The target is Early nodulin-like protein 7 from Arabidopsis thaliana.

Target sequence: AEGPRDFKVGDEFGWRVPLQNDSAVYSHWASSNRFHIGDSLSFVYDKDSVMEVDKWGFYHCNGSDPITAFDNGNSTFDLDRPGLFYFISGSNQHCTSGQRLIVEVMHIHQHHDHDASMPPSMSPLSNSASPYASASASS

Starting antibody Fv, numbered sequentially along each chain: VH: QVQLVQSGAEVKKPGASVKVSCKAFGYTFLYYFIHWVRQAPGQGLEWVGWIAPENGAARYAQKFQGRVTMTRDTSISTAYMELSRLRSDDTAVYYCARKDSDPPIPAFAYWGQGTMVTVSS VL: DIQMTQSPSSVSASVGDRVTIACQASQSIVKNLNWYQQRPGKAPQLLIYKASSLHSGVPSRFSGSGSGTDFTLTINSLQPEDFATYYCQQYQSTPYTFGGGTKLEIK

This is the structural model for those sequences.
């Protein structure tokens, strides 16, 4: 595996309400990157917030009980477990306008490594208890 | 059952190094950070840093940068913290800890029993 | 670094009493705050995460509240096993930092 990386969410666009003609900017950003345990996400924003929520909170843009929340304008989030992470703006209007992000963190199999070359884009996935996951390689 | 078991107490002289171990049981060692937290006698808790066992990446509190090294041996599910150039104010109990992950909880739910490191001349 | 200030540093109380412990952050941490209990000679144990959520197995007499910079831990109807030291901890940013502790002693 590559060493851990710090990803700036949205690259130069940063964390803000998507442009009206690019409401999928964060899903495109996530699909162009591959994330592993130990990587981090940097959210850079002005007069806004970022919240880690569960799946229900993500799809309902509900930030009333976040797992983690930030409003300090420059927030670093360590990807410290495998699986799905859901992020929203704490502004319901911003979230419903597309300011939300799913990150899938892959894990690297020890001693069972034939899945290391998984495709970069694996989101969104069907979530009816599907057990699919294996991880490797980042950009 | 998740369990973290640490190495025994150490007595060191100033200027020496100490290496504390933390062996993990009951979960997939590679999937979760191991954090290190210390506590001087009669004092509060102080976060030292974390290591990601999968790839060996680590991040340290700035206070310890340059003196601490965190490593692991994945074949025996063991994390290590080495502190060099010891001083008397490094005397503390050193804990390893892990966050709960099912569900994900941003807090240290699992702790080792602690390792007392005494630095005296 | 975010500094965490706990008060009081110690409190004497009797079994059955209600005790409140305060924790103040040097800047907003939203609700990114945990509470731990530490009995003498033992590792800390998680009580509350996200300011107000009880960890599994923690008795309902413990509760947490607050957001921003000011947080409280409340213990209703103290039991003999509650005499310990309590620490708050922020997880807004590294380095994670703890309050100085509040020692709860039997009166």
């Amino acid at each position: 595996a590559e060493g851990p990386r710090d990803f700036k969410v949205g690259d130069e666009f940063g964390w803000r309400v998507p442009l009206q003609n690019d409401s999928a900017v964060y899903s495109h950003w996530a699909s162009s990157n591959r994330f592993h345990i130990g990587d981090s996400l940097s959210f850079v924003y002005d007069k806004d917030s970022v919240m880690e929520v569960d799946k229900w909170g993500f799809y309902h843009c509900n930030g009333s009980d976040p797992i983690t929340a930030f409003d300090n304008g420059n927030s670093t989030f360590d990807l410290d477990r495998p699986g799905l992470f859901y992020f929203i703006s704490g502004s319901n209007q911003h979230c419903t306008s597309g300011q939300r992000l799913i990150v899938e963190v892959m894990h690297i199999h020890q001693h069972h490594d034939h899945d290391a070359s998984m495709p970069p884009s694996m989101s969104p996935l069907s979530n009816s208890a599907s057990p699919y996951a294996s991880a490797s390689a980042s950009s | 059952q998740v369990q973290l078991v640490q190495s025994g107490a150490e007595v060191k002289k100033p200027g020496a190094s100490v290496k504390v171990s933390c062996k993990a049981f009951g979960y997939t060692f590679l999937y979760y950070f191991i954090h290190w937290v210390r506590q001087a006698p009669g004092q509060g808790l102080e976060w030292v840093g974390w290591i990601a066992p999968e790839n060996g990446a680590a991040r340290y509190a700035q206070k310890f940068q340059g003196r601490v090294t965190m490593t692991r041996d994945t074949s025996i599910s063991t994390a290590y913290m080495e502190l060099s150039r010891l001083r008397s104010d490094d005397t503390a109990v050193y804990y390893c800890a892990r966050k709960d992950s099912d569900p994900p909880i941003p807090a240290f739910a699992y702790w080792g029993q602690g390792t007392m490191v005494t630095v005296s001349s | 670094d975010i500094q965490m200030t706990q008060s009081p540093s110690s409190v004497s109380a009797s079994v059955g009493d209600r005790v409140t412990i305060a924790c103040q952050a040097s800047q907003s941490i939203v609700k990114n705050l945990n509470w731990y209990q530490q009995r003498p000679g033992k590792a800390p144990q998680l009580l509350i995460y996200k300011a107000s959520s009880l960890h599994s197995g923690v008795p309902s007499r413990f509760s947490g509240s607050g957001s921003g910079t000011d947080f409280t831990l409340t213990i209703n109807s103290l039991q003999p096993e509650d005499f310990a030291t309590y620490y708050c901890q922020q997880y807004q940013s590294t380095p994670y930092t703890f309050g100085g502790g509040t020692k709860l002693e039997i009166k």

All structures and binding effects here are computed, not measured, and may be mistaken.

## Round 1: L:32

We begin with N to A at position L:32, using L: and H: for the binder's light and heavy chains and no prefix for the target. The asparagine hydrogen-bonds to the backbone of A69.

The substitution is predicted to weaken binding. Alanine only grazes T68, and although L:Q92 takes over the bond to A69, that apparently does not compensate.

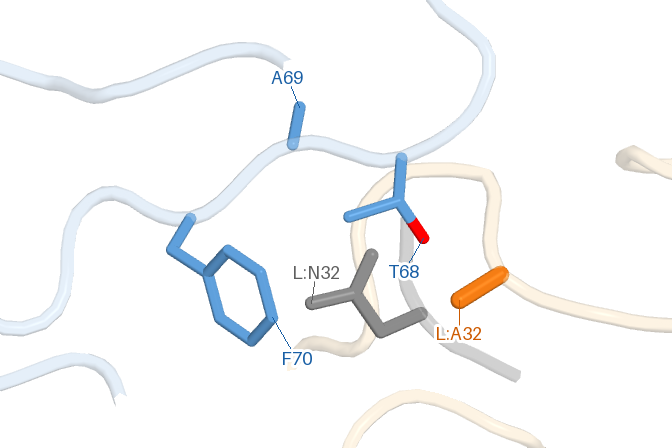
N to A at position L:32, with the old side chain gray, the new one orange, and target residues T68, A69 and F70 blue. Throughout, dashed lines are the polar contacts of just the one model drawn; some don't hold up in repeat predictions, and the text doesn't count them.

## Round 2: L:32

Now try N to W at position L:32, replacing the same partner of A69.

This is inferior by the score. Tryptophan lies along P66 through A69 without the hydrogen bond, and neighboring light-chain contacts disappear. Bulk seems a poor replacement for a well-placed amide.

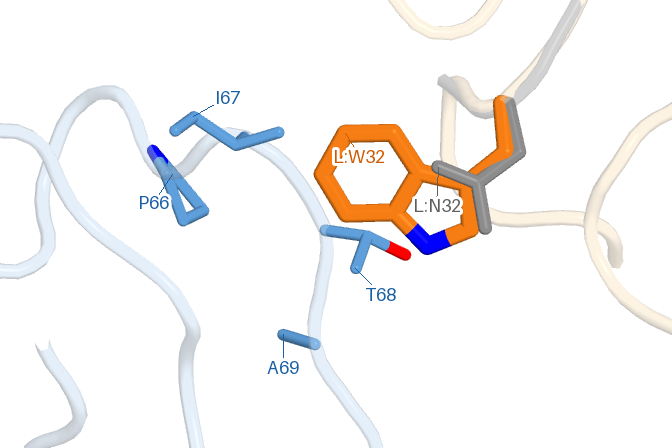
N to W at position L:32 beside P66 through A69, with the old binder overlaid on the new pose.

## Round 3: H:31, H:33 and H:54

Next come Y to L at position H:31, F to L at H:33, and E to Y at H:54. The original tyrosine touches I37, P82 and H107; the phenylalanine, I37, G38, D78 and D80; the glutamate, I108.

Together they are predicted to improve binding, and this becomes our template, the design we build on. Both leucines keep I37, H:Y54 rests against I108, and H:W50 and H:A52 gain P4 and I37, respectively. Smaller side chains may let the neighboring loop settle closer, but we cannot credit any one substitution.

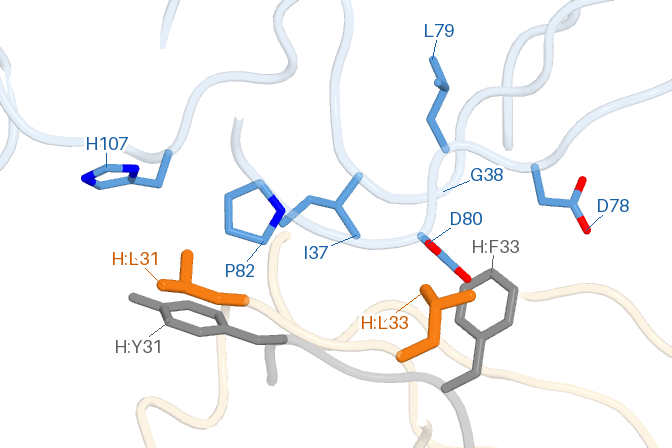
Y to L at position H:31 and F to L at H:33, near I37, D80, P82 and H107.

## Round 4: H:31 and L:94

We pair L to D at position H:31 with T to R at L:94. The leucine contacts I37 and P82, while the threonine hardly reaches D78.

The variant is predicted to bind more tightly and becomes the template. Aspartate keeps only P82, but arginine forms a salt bridge with D78, which also gains a hydrogen bond from H:W50. Charge pairing is the likely explanation, though it is not tested alone.

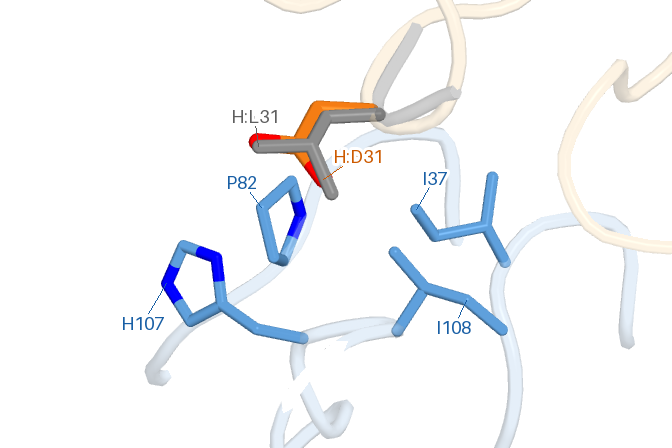
L to D at position H:31 near I37 and P82, with the old binder overlaid on the new pose.

## Round 5: H:54, H:57 and H:58

Consider Y to F at position H:54, A to V at H:57, and A to I at H:58. The tyrosine meets H36 and I108, and both alanines touch P4, the second only faintly.

Predicted binding is about unchanged, so the template stays. Phenylalanine adds I37 and valine adds G3, but H:A52 loses I37, so packing may simply be redistributed.

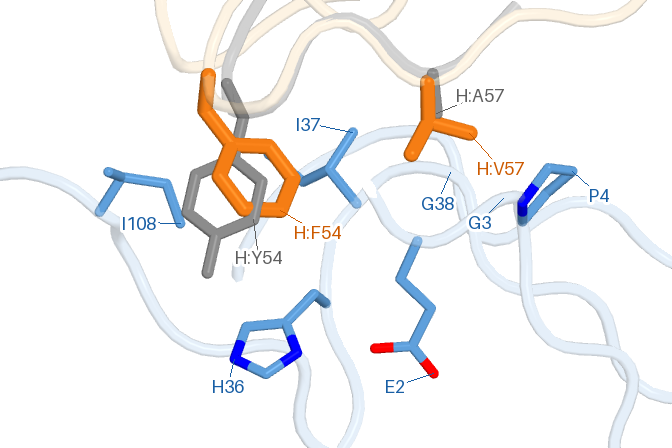
Y to F at position H:54 and A to V at H:57, overlaid near P4, H36, I37 and I108.

## Round 6: L:30 and L:94

Here we make V to N at position L:30 and R to T at L:94. Valine sits against A69, and arginine pairs with D78.

The combination is computed to be unfavorable. Asparagine hydrogen-bonds to D71, but threonine has no lasting contact, and H:W50 loses its bond to D78. A looser hold on that aspartate is a plausible cause, though removing valine may also matter.

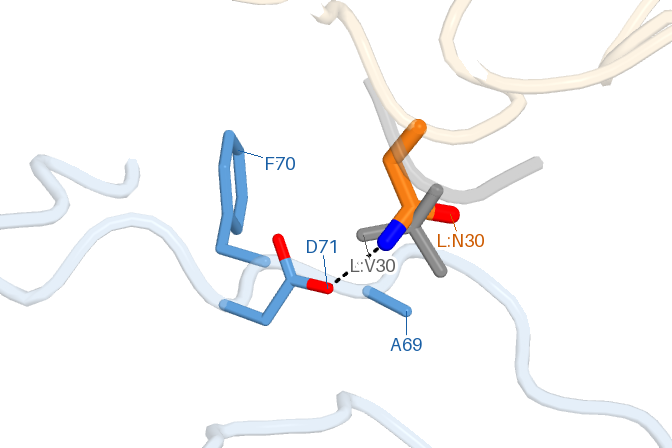
V to N at position L:30, beside A69, F70 and D71.

## Round 7: H:31

What about D to E at position H:31, where aspartate touches P82?

The score is essentially level, and we keep aspartate. Glutamate also reaches I37 and I108, bonding to the latter's backbone, yet these extra contacts bring no evident benefit.

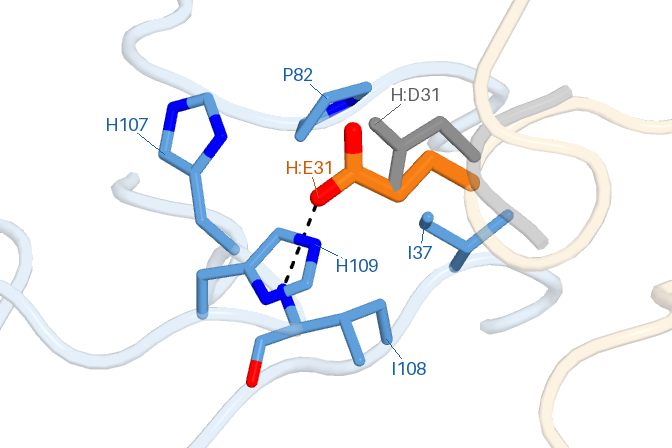
D to E at position H:31, near I37, P82 and I108.

## Round 8: H:31, L:30 and L:94

This round combines D to L at position H:31, V to T at L:30, and R to T at L:94. The outgoing residues contact P82, A69 and D78, respectively.

These substitutions are predicted to impair binding. Leucine adds I37 and H107, and L:T30 bonds to the backbone of A69, but L:T94 scarcely meets D78. As in round 6, suspicion falls on losing the salt bridge, the valine, or both.

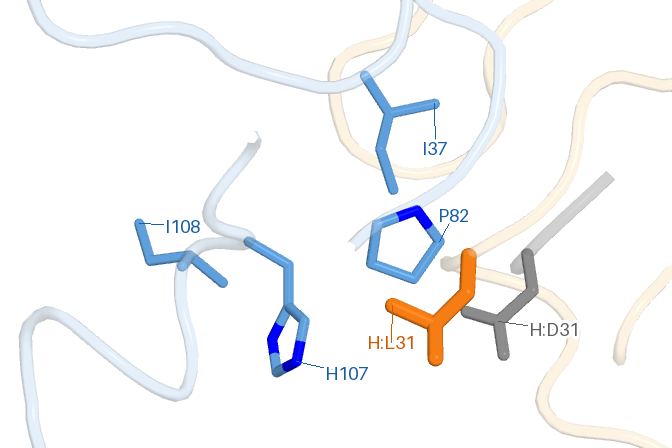
D to L at position H:31, near I37, P82 and H107.

## Round 9: H:103

Now take P to H at position H:103, a proline in the third heavy-chain loop with no persistent target contact.

The result is slightly superior by the score and becomes the template. Histidine makes no lasting contact either, but the pose shifts, and H:N55 and H:R59 gain bonds to the backbones of I37 and R5. The effect is presumably indirect, perhaps through loop shape.

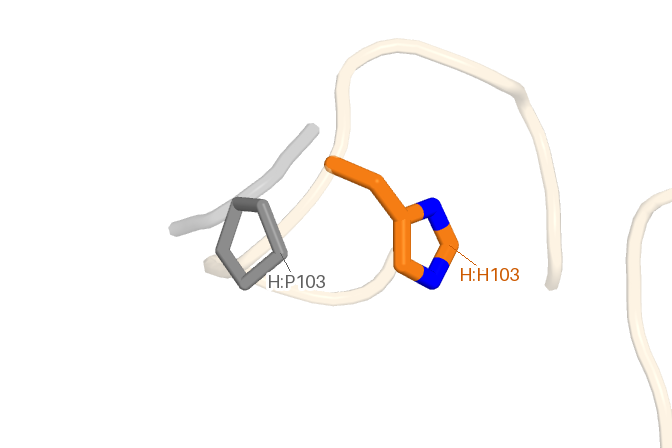
P to H at position H:103, overlaid on the new pose, with no target residue near enough to show.

## Round 10: H:105

Nearby, we try I to V at position H:105, where isoleucine brushes I67 and T68.

The substitution is computed to be neutral and is not kept. Valine skims the same residues, suggesting that the extra carbon contributes little.

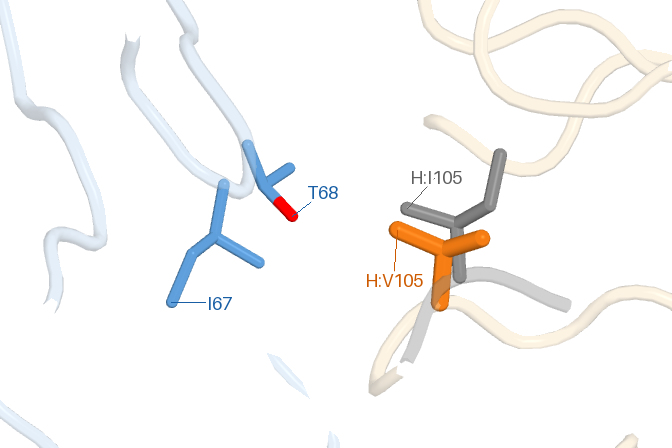
I to V at position H:105, beside I67 and T68.

## Round 11: H:54

Next is Y to L at position H:54. Tyrosine now lies against I37, H107 and I108, and bonds to the backbone of I108.

Predicted binding hardly moves, and tyrosine stays. Leucine retains the packing with both isoleucines, so the ring and its hydrogen bond appear dispensable.

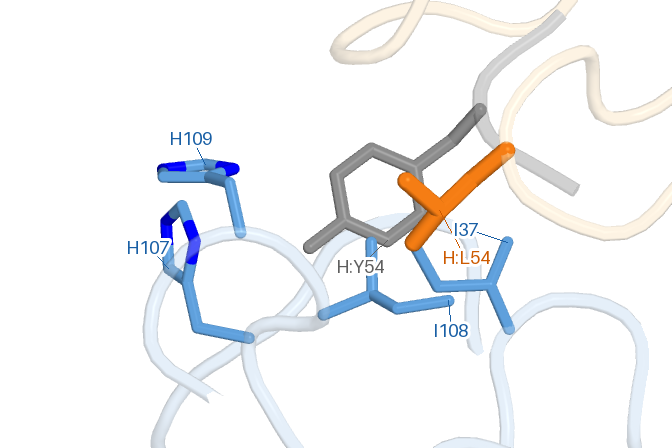
Y to L at position H:54, near I37, H107 and I108.

## Round 12: H:59, H:105 and L:32

We combine R to D at position H:59, I to W at H:105, and N to M at L:32. Arginine touches P4, bonds to the backbones of R5 and G38, and pairs with D6. Isoleucine grazes I67 and T68, and asparagine bonds to A69.

This design is predicted to bind far more weakly. It adopts a different pose, with tryptophan bonding to the backbone of I67, methionine against I67 and T68, and aspartate disengaged. Reversing the charge facing D6 is probably costly, as is losing the A69 bond, but we cannot separate the effects.

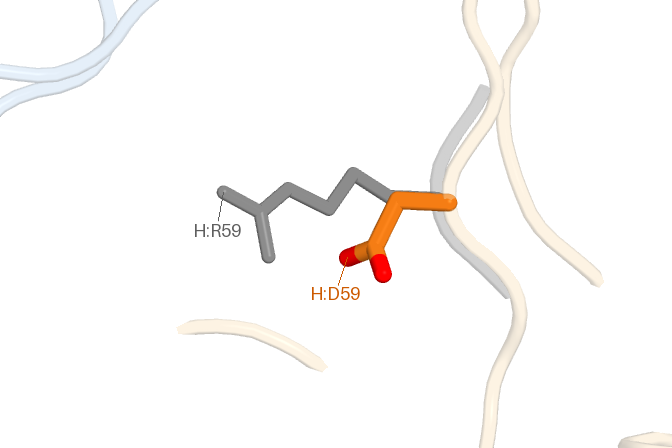
R to D at position H:59, overlaid on the new pose, with no target residue near enough to show.

## Round 13: H:54

We turn to Y to E at position H:54, replacing the ring that meets I37, H107 and I108.

By the score it is a tie, and the template stands. Glutamate touches I37 and hydrogen-bonds to H107 and the backbone of I108, so polar contacts may stand in for aromatic packing.

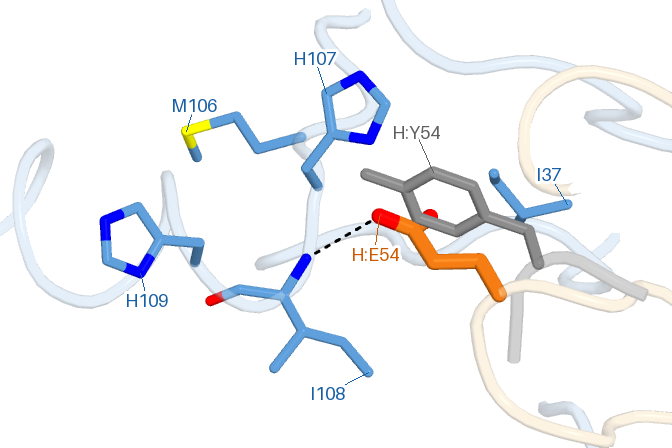
Y to E at position H:54, near I37, H107 and I108.

## Round 14: L:28, L:32 and L:50

Now come S to E at position L:28, N to W at L:32, and K to V at L:50. All three original residues make hydrogen bonds: serine to D71, asparagine to the backbone of A69, and lysine to those of P66 and I67.

The set is predicted to weaken binding greatly. Tryptophan covers I67 through F70 and even keeps the A69 bond, but glutamate and valine lose touch with the target. Their missing bonds, and perhaps repulsion between glutamate and D71, could explain the drop.

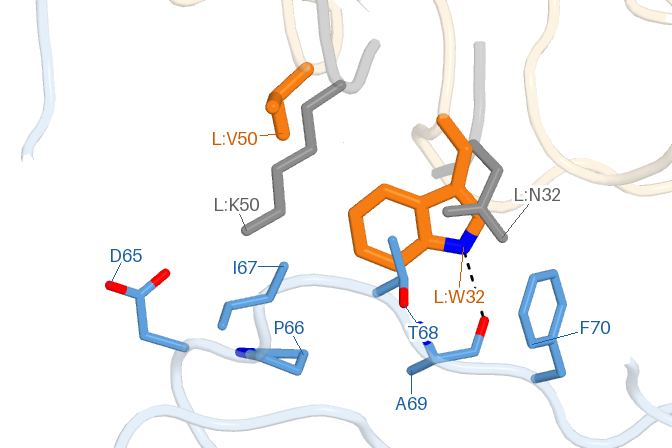
N to W at position L:32 and K to V at L:50, along D65 through F70.

## Round 15: L:30

Take V to H at position L:30, where valine now nestles against A69, F70 and D71.

Histidine is inferior by the score. It keeps only A69, and L:K50 loses its bond to I67. A compact, nonpolar side chain seems to fit this surface better.

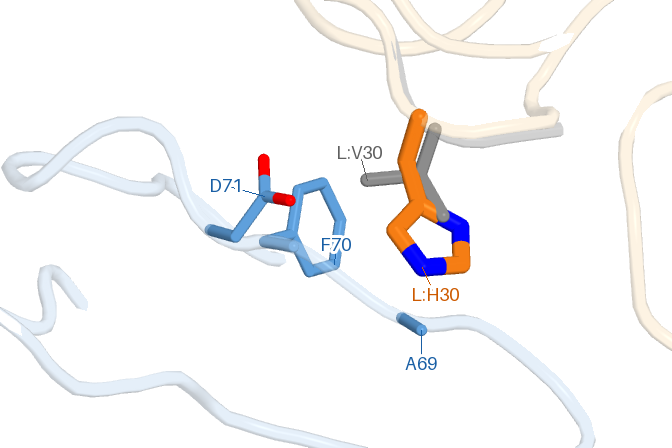
V to H at position L:30, beside A69, F70 and D71.

## Round 16: H:54 and H:101

We pair Y to E at position H:54 with S to G at H:101. Tyrosine contacts I37, H107 and I108, while serine has no regular target partner.

No appreciable change in binding is predicted, so neither is kept. Glutamate preserves those contacts and adds a bond to H107, while glycine stays off the target. Both positions appear tolerant of these substitutions.

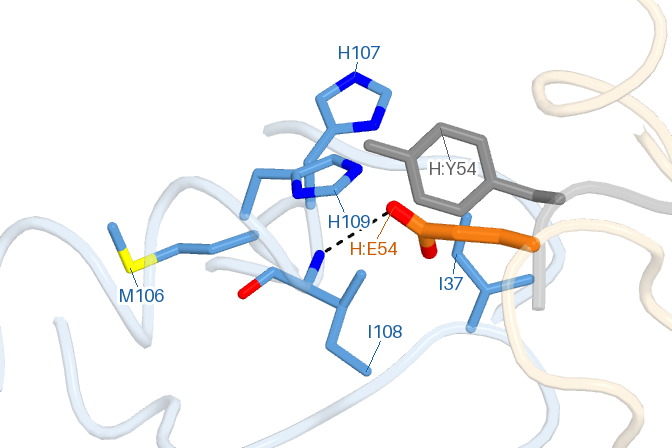
Y to E at position H:54, with I37 and M106 through H109.

## What the predictions favor

The best design is the template from round 9: VH: QVQLVQSGAEVKKPGASVKVSCKAFGYTFLDYLIHWVRQAPGQGLEWVGWIAPYNGAARYAQKFQGRVTMTRDTSISTAYMELSRLRSDDTAVYYCARKDSDHPIPAFAYWGQGTMVTVSS VL: DIQMTQSPSSVSASVGDRVTIACQASQSIVKNLNWYQQRPGKAPQLLIYKASSLHSGVPSRFSGSGSGTDFTLTINSLQPEDFATYYCQQYQSRPYTFGGGTKLEIK

It carries H:D31, H:L33, H:Y54, H:H103 and L:R94. Its interface is modelled with confidence, and it is predicted to bind far more tightly than the starting antibody.

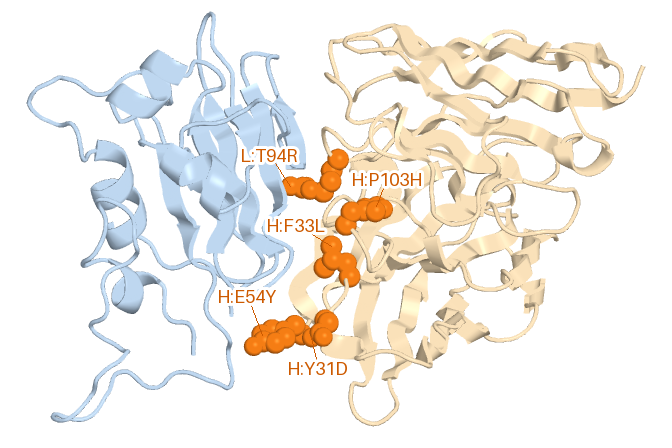
The final complex, with the target pale blue, the binder pale orange, and side chains that differ from the start as orange spheres.

So what does this target want? The predictions favor arginines facing its aspartates: H:R59 at D6, and L:R94 at D78, supported by H:W50 and L:Y96. The evidence for both arginines comes from combined substitutions. Along P66 through D71, the predictions favor hydrogen-bond donors, most clearly L:N32 and probably L:S28 and L:K50, beside a compact, nonpolar L:V30.

On the heavy chain, leucine suffices at H:33 against D80, and histidine is slightly preferred to proline at H:103. There is latitude at H:54, which accepts aromatic, aliphatic or acidic side chains, and at H:31, which takes either acid.

The predictions argue against alanine or bulky residues at L:32, histidine at L:30, and probably acids facing D6 or D71. Above all, they discourage trading an established salt bridge or light-chain hydrogen bond for extra contact surface.